# Tuning an antibody Fv against a Brevibacillus WYL domain-containing protein

The target, a WYL domain-containing protein from Brevibacillus, or possibly one domain of it: MQRDLQRFFVRNQLVEIIYMDQNGQISKRMIRLLAITGDTVKAYCFTRKAKRHFVIDRILAAVPATQDQSSAAM

The starting antibody Fv: VH: EVKLVESGGGLVQPGGSLKLSCAASGITLSKYFMSWVRQTPEKRLEWVAYIGLSGSDKYYPDTVKGRFTISRDNAKNSLYLQMSSLRSEDTAMYYCARINPEGMSDSGSDVWGAGTTVTVSS VL: DIQMTQSPSSLSASLGGKVTITCKASQDVGNNLAWYQHKPGKGPRLLIQYVSDLAPDIPSRFTGSGSGRDYSFSISNLEPEDIAIYYCLQDDDLFTFGGGTQLEIK

Predicted complex (target, then binder):
């Protein structure tokens, strides 16, 4: 996970994650990675339209997002 | 019930030191970023420290950088603020807080203590 | 550093009335904006997160709006319990509170 996130960050790729929150709820998010620090990432979350922290150990899956043909997602 | 309880405040001379403690119950601190925030006598709220889950990532505003150190002991479920080279402008009520819940599905969940008073005067 | 300019610094209003408080950010903070209530002897209380999302157990008479740099917060149907200091907070880059607004009921 850590290595994949660092690769996505260096390549400035949008990422789709499957995330488990502290209550065990699972959600899919499209994010833009802004920083990777210790055991967390700072990212812009397109669902909330806000910068958030995500715990790397709670990211269940991460893949490059299929970019929309429009530039609105970027 | 979730509680954060600050302690260690008091009266100190300029140039002095204090260590604030925050004991948590009903919440596992190792799951959260934690913060220290102060309210000045002028009623301004000021963020003074922010610490990541493991305690390796620490952030400070320029006003306290180099003088304050945030730390955590996750085994003791506790948060600390070591303050040194204290100045009169550090006089405030100091709060231990969880301000920013992680993740996007976890909304609106702040936890704050009742605060501990630090007075810096000659 | 992101600055938050909160206006007004104090308000006086009647029971059952409505007040509006504004915050202006020195740069675009998107939806990284929250509103807090602070009463003496207690820790601050989160009212609104993500500009307009009510925190748990906060009544709908508290409202928030805005985008970019310009944000508004309103309390309708004012009650005596609303006597407090109110603050905006940006968390786009670290944390900055607005200067606060003291609300009084006349």

The site lies mostly on β-strands and adjoining loops. It includes the basic residues Arg29, Arg48, Lys51, Arg52 and Arg58, the acidic Asp21 and Asp39, and Tyr19, His53 and Val55.

Binder residues carry H: or L: for the heavy or light chain, while target residues have no prefix. Numbering runs sequentially along each chain. The template is the best design so far, initially the starting Fv. All structures and binding effects here are model predictions, and experiments might show something different.

## Trial 1: H:Gly52Ser

Problem. H:Gly52, in CDR-H2, makes no lasting contact with the target. Would serine strengthen the predicted grip?

Solution. Yes, predicted binding strengthens, and this becomes the template. H:Ser52 only grazes Asp39, but its hydroxyl may offer that carboxylate a partner, or serine may steady the loop.

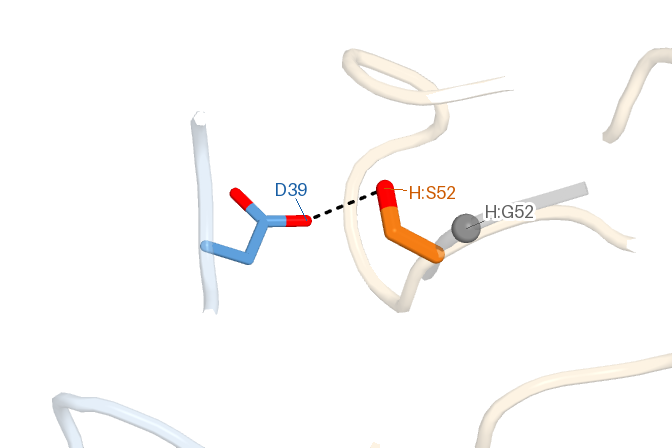
H:Gly52Ser beside Asp39, with the old residue in gray, the new one in orange and the target in blue. Here and below, any dashes link polar atoms that lie close in one sampled model; the text follows the consensus of the predictions, so the two can differ.

## Trial 2: H:Pro101Gly

Problem. H:Pro101, in CDR-H3, brushes Arg52 and His53. Is the binder predicted to bind better or worse with glycine?

Solution. Neither: it should be similar, and the template stays. Glycine brushes the same residues, and H:Gly103 gains a backbone hydrogen bond with His53. Extra flexibility may offset that gain.

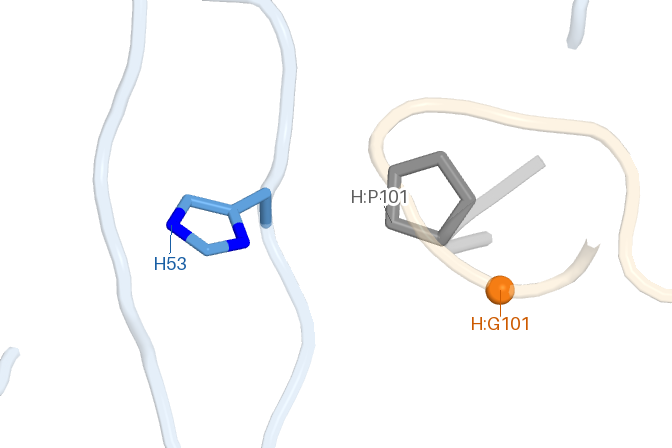
H:Pro101Gly beside His53.

## Trial 3: H:Tyr59Trp/H:Pro101Leu

Problem. H:Tyr59, in CDR-H2, grazes Thr37, and H:Pro101 lies loosely against Arg52 and His53. Does predicted binding go down after both substitutions?

Solution. No, it goes up in the model, and both are carried forward. H:Trp59 packs against His53, while H:Leu101 bonds with that residue backbone to backbone. H:Ser56 and H:Asp57 also gain bonds to the Asp39 backbone, though H:Glu102 loses its backbone bond to Arg52. The larger ring and the freed backbone NH could both help; this trial cannot separate them.

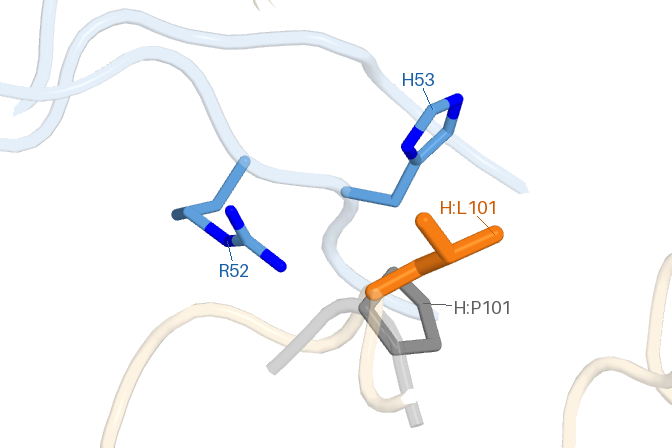
H:Pro101Leu with Arg52 and His53.

## Trial 4: H:Leu101Tyr/L:Asp92Glu

Problem. H:Leu101 shares a backbone bond with His53. L:Asp92, in CDR-L3, forms a salt bridge with Lys51 and bonds through its backbone to Lys42. Would these larger residues tighten the modelled grip?

Solution. No, the modelled grip weakens sharply, and the template stays. L:Glu92 keeps aspartate's contacts, whereas H:Tyr101 rests against Arg52 and loses the His53 bond. That suggests the ring displaces the loop, although neither substitution is tested alone.

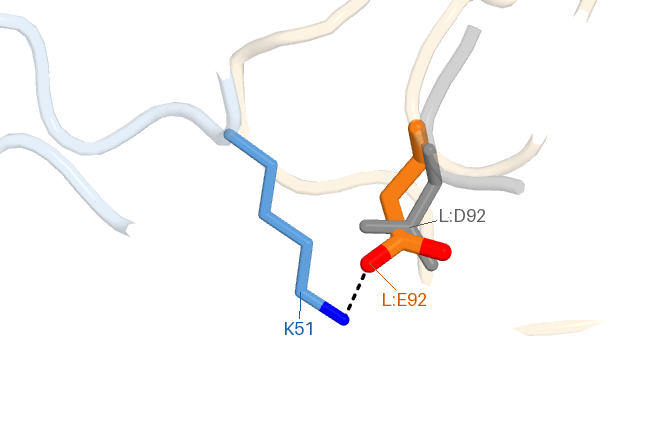
L:Asp92Glu beside Lys51.

## Trial 5: L:Asp91Ser

Problem. L:Asp91, in CDR-L3, forms a salt bridge with Arg52. Is binding expected to be better or worse with serine?

Solution. Much worse, by the prediction, so aspartate stays. Serine has no stable target contact, and H:Asp106 now lies near the like-charged Asp21. A short, neutral side chain probably leaves Arg52 without the countercharge it needs.

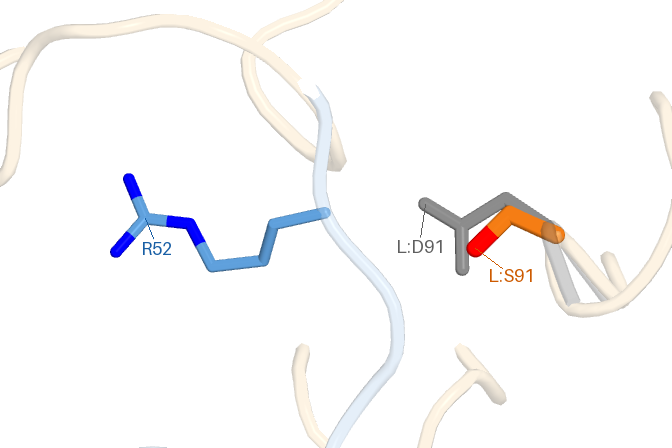
L:Asp91Ser beside Arg52.

## Trial 6: L:Asn31Asp

Problem. L:Asn31, in CDR-L1, hydrogen-bonds to the Arg48 backbone and packs against Lys49. Does aspartate lower predicted binding?

Solution. Yes, predicted binding goes down, and the template is unchanged. The Lys49 packing survives, but the hydrogen bond disappears. An amide can donate to a backbone carbonyl and a carboxylate cannot, which seems to matter more than the positive charges nearby.

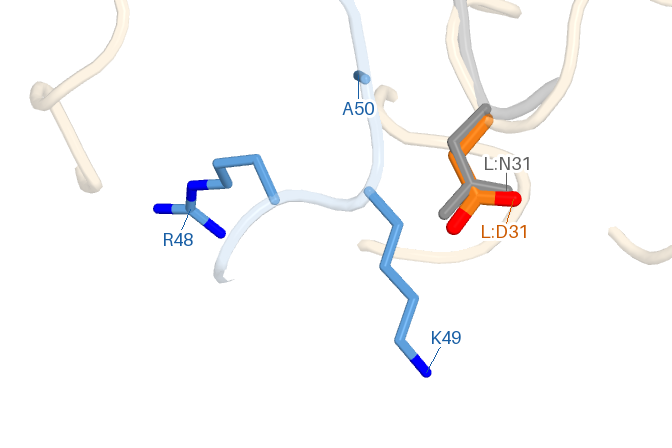
L:Asn31Asp with Arg48, Lys49 and Ala50.

## Trial 7: H:Met104Gln

Problem. H:Met104, in CDR-H3, packs against Tyr19, Arg29 and Phe54. Would glutamine strengthen the computed hold?

Solution. Yes, the computed hold strengthens, giving a new template. H:Gln104 lies against Tyr19 and Asp21 and hydrogen-bonds to Ser27. The H:Gly103 backbone gains a bond to Arg29, while H:Asp106 loses its salt bridge with Arg48. This partly polar patch appears to suit a side chain of similar length with an amide tip.

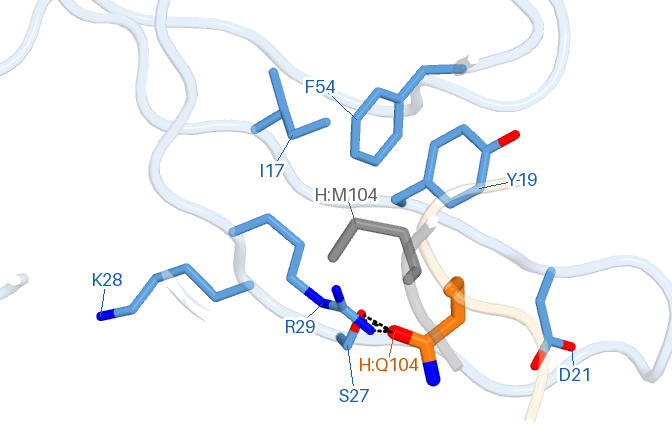
H:Met104Gln among target residues including Tyr19, Asp21, Ser27, Arg29 and Phe54.

## Trial 8: H:Asn100Ser

Problem. H:Asn100, in CDR-H3, bonds to Arg52 through its backbone. Does the model bind better or worse with serine?

Solution. Far worse in the model, so asparagine stays. Serine loses steady contact, and H:Tyr50 and H:Trp59 lose their interactions with His53. New links from H:Asp106 to Arg48 and L:Tyr50 to Arg52 do not compensate. Since serine has the same backbone, the asparagine side chain may work indirectly, by shaping the loop.

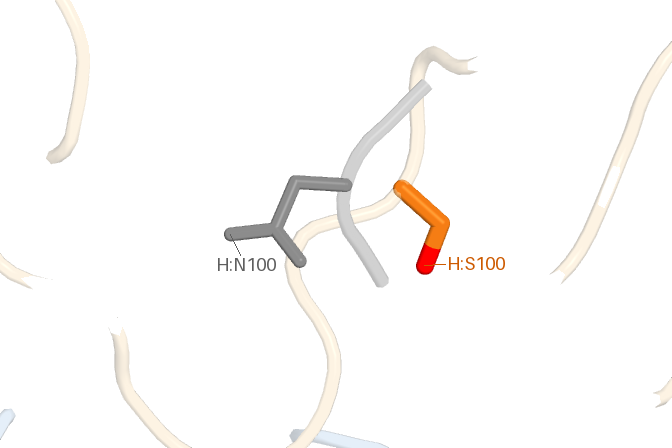
H:Asn100Ser, with no target residue near enough to be drawn.

## Trial 9: H:Ser52Gly

Problem. In the current template, H:Ser52 hydrogen-bonds to Asp39. Does predicted binding fall on returning to glycine?

Solution. Yes, the predicted fall is large, and serine is kept. Glycine makes no lasting contact, the H:Ser54 backbone lets go of Asp39, and H:Gln104 leaves Tyr19. Together with trial 1, this suggests that the hydroxyl helps anchor CDR-H2 on Asp39.

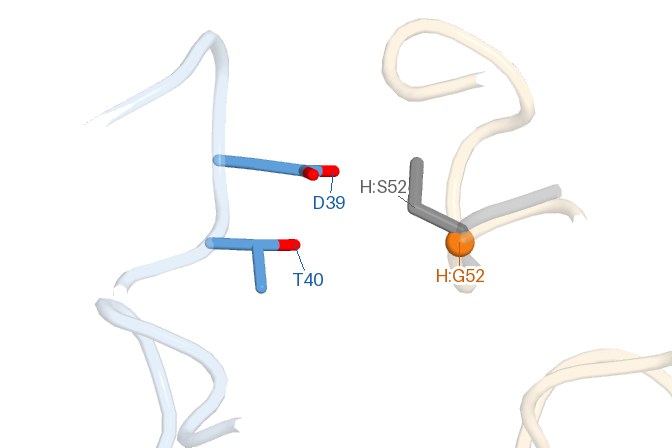
H:Ser52Gly with Asp39 and Thr40.

## Trial 10: H:Ser56Thr

Problem. H:Ser56, in CDR-H2, hydrogen-bonds to both the side chain and backbone of Asp39. Would threonine improve the predicted grip?

Solution. No, predicted binding stays roughly where it was, and the template stands. Threonine packs against Gly38 and Asp39 instead of hydrogen-bonding, apparently an even trade.

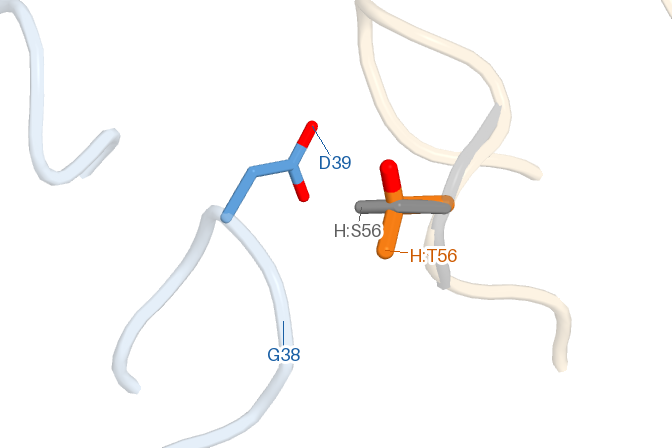
H:Ser56Thr with Gly38 and Asp39.

## Trial 11: H:Leu101Pro

Problem. The H:Leu101 backbone now bonds to both Arg52 and His53. Is binding expected to be better or worse with the original proline?

Solution. Much worse, the model predicts, so leucine stays. Proline keeps the Arg52 bond but, lacking a backbone NH, loses the one to His53. The contacts of H:Tyr50 with His53, H:Gly103 with Arg29 and H:Gln104 with Tyr19 also suffer. An NH alone seems insufficient, since glycine brought no gain earlier and tyrosine lost the bond. Leucine's size may position the backbone well.

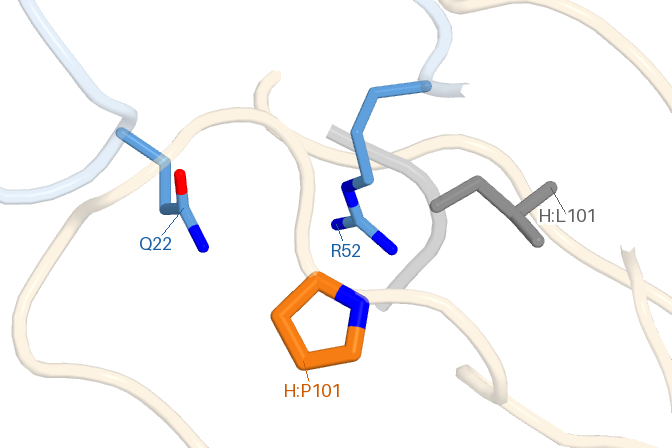
H:Leu101Pro with Gln22 and Arg52, the old binder superimposed on the new pose.

## Trial 12: H:Asp57Thr/H:Glu102Asp

Problem. H:Asp57, in CDR-H2, bonds to Thr37, Thr40 and the backbone of Gly38 and Asp39, close to the negative charge of Asp39. H:Glu102, in CDR-H3, bonds to Tyr19 and forms a salt bridge with Arg58. Does predicted binding drop with this pair?

Solution. Yes, it drops steeply in the model, and neither is kept. H:Thr57 bonds only to the Thr37 backbone. H:Asp102 retains Tyr19 and Arg58 and adds a backbone bond to Arg52, but H:Tyr50 leaves His53 and H:Gln104 leaves Tyr19. The shorter acid may pull CDR-H3 out of place, or the lost CDR-H2 bonds may be responsible.

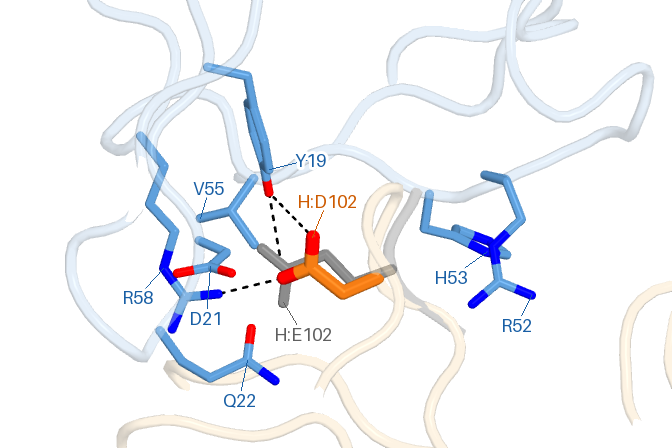
H:Glu102Asp among target residues including Tyr19, Arg52, His53 and Arg58.

## Trial 13: H:Gln104Leu/H:Ser107Asn

Problem. H:Gln104 lies against Tyr19 and Asp21 and bonds to Ser27, while H:Ser107, also in CDR-H3, has no steady contact. Would these substitutions strengthen the modelled grip?

Solution. No, the modelled grip weakens, and the template stays. H:Leu104 packs against Arg29 instead, and H:Asn107 just reaches Asn23. H:Gly103 loses its Arg29 bond, while H:Asp106 regains Arg48. Losing the amide is a plausible cause, consistent with trial 7, but H:Asn107 may contribute.

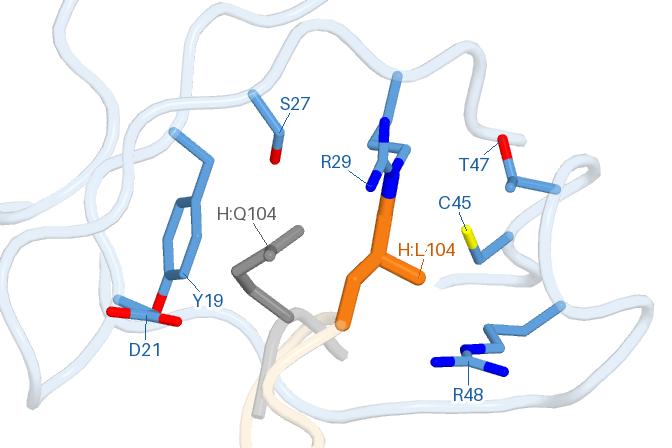
H:Gln104Leu among target residues including Tyr19, Asp21, Ser27 and Arg29.

## Trial 14: H:Tyr32Phe

Problem. H:Tyr32, in CDR-H1, packs against Gln22. Is predicted binding better or worse without its hydroxyl?

Solution. Neither: it should be about the same, and tyrosine stays. Phenylalanine keeps the Gln22 packing, and L:Tyr50 gains a bond to Arg52. The ring seems to be what counts here.

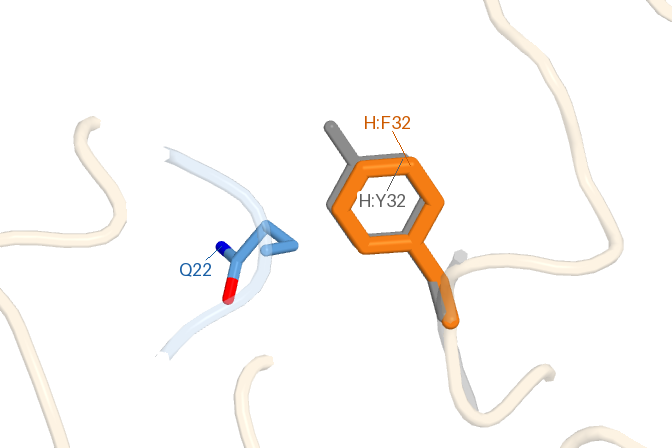
H:Tyr32Phe beside Gln22.

## Trial 15: H:Leu53Pro/H:Asp57Thr

Problem. H:Leu53, in CDR-H2, packs against Val55, and H:Asp57 bonds along the stretch from Thr37 to Thr40, near the like-charged Asp39. Does computed binding go down after these substitutions?

Solution. No, computed binding goes up, and both are kept. H:Pro53 still meets Val55, while H:Thr57 packs against Thr37 and bonds to the side chain and backbone of Asp39. H:Trp59 gains packing with Thr40 and L:Tyr50 bonds to Arg52, though the backbone bonds from H:Ser54 to Asp39 and H:Gly103 to Arg29 are lost. Proline may stiffen the loop while threonine relieves repulsion. Neither is tested alone, and trial 12 shows that H:Thr57 does not guarantee a gain.

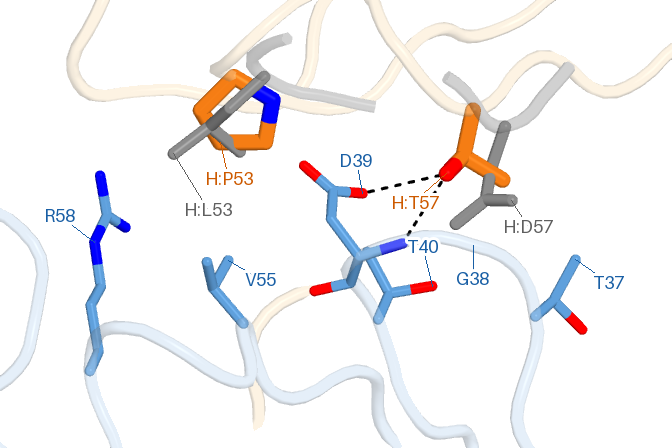
H:Leu53Pro/H:Asp57Thr with Thr37, Gly38, Asp39, Thr40, Val55 and Arg58.

## The resulting design

The best design overall comes from trial 15: VH: EVKLVESGGGLVQPGGSLKLSCAASGITLSKYFMSWVRQTPEKRLEWVAYISPSGSTKWYPDTVKGRFTISRDNAKNSLYLQMSSLRSEDTAMYYCARINLEGQSDSGSDVWGAGTTVTVSS VL: DIQMTQSPSSLSASLGGKVTITCKASQDVGNNLAWYQHKPGKGPRLLIQYVSDLAPDIPSRFTGSGSGRDYSFSISNLEPEDIAIYYCLQDDDLFTFGGGTQLEIK

It carries H:Gly52Ser/H:Leu53Pro/H:Asp57Thr/H:Tyr59Trp/H:Pro101Leu/H:Met104Gln. It is predicted to bind far better than the starting Fv, and its interface is modelled with confidence.

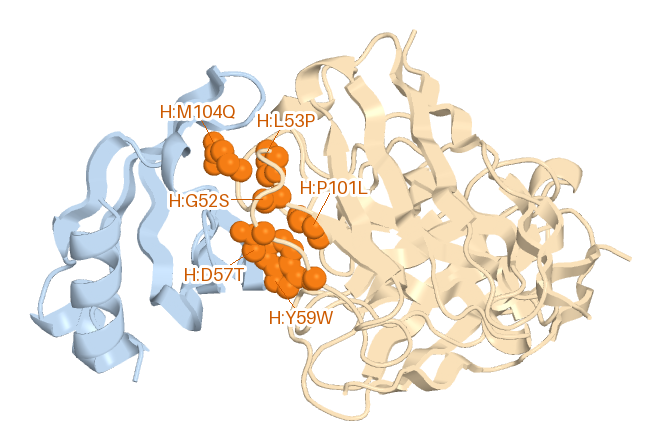
The final complex, with the target in pale blue, the binder in pale orange and the side chains that differ from the start as orange spheres.

## What this target wants from a binder

Around Asp39, the predictions favor small hydroxyl-bearing side chains. H:Ser52 has the clearest support and is joined by H:Ser54, H:Ser56 and H:Thr57. Next to them, the aromatic H:Phe33, H:Tyr50 and H:Trp59 cover His53, and H:Pro53 meets Val55.

Along Arg52 and His53, they favor a CDR-H3 that presents its backbone for hydrogen bonding, apparently helped by H:Asn100 and H:Leu101. H:Gln104 supplies a long, polar side chain for the patch formed by Tyr19, Asp21, Ser27 and Arg29.

Well-placed acids meet the basic residues: L:Asp91 pairs with Arg52, L:Asp92 with Lys51 and H:Glu102 with Arg58, although only the first is tested alone. Charge does not suit every position, since the backbone near Arg48 and Lys49 seems to prefer the amide of L:Asn31.

The predictions argue against glycine at H:52, serine at H:100 or L:91, proline at H:101 and aspartate at L:31. H:Tyr101, H:Asp102 and H:Leu104 are suspect, but each appears only in a pair. There is more freedom at H:32, where either tested ring serves, and at H:56, which accepts serine or threonine.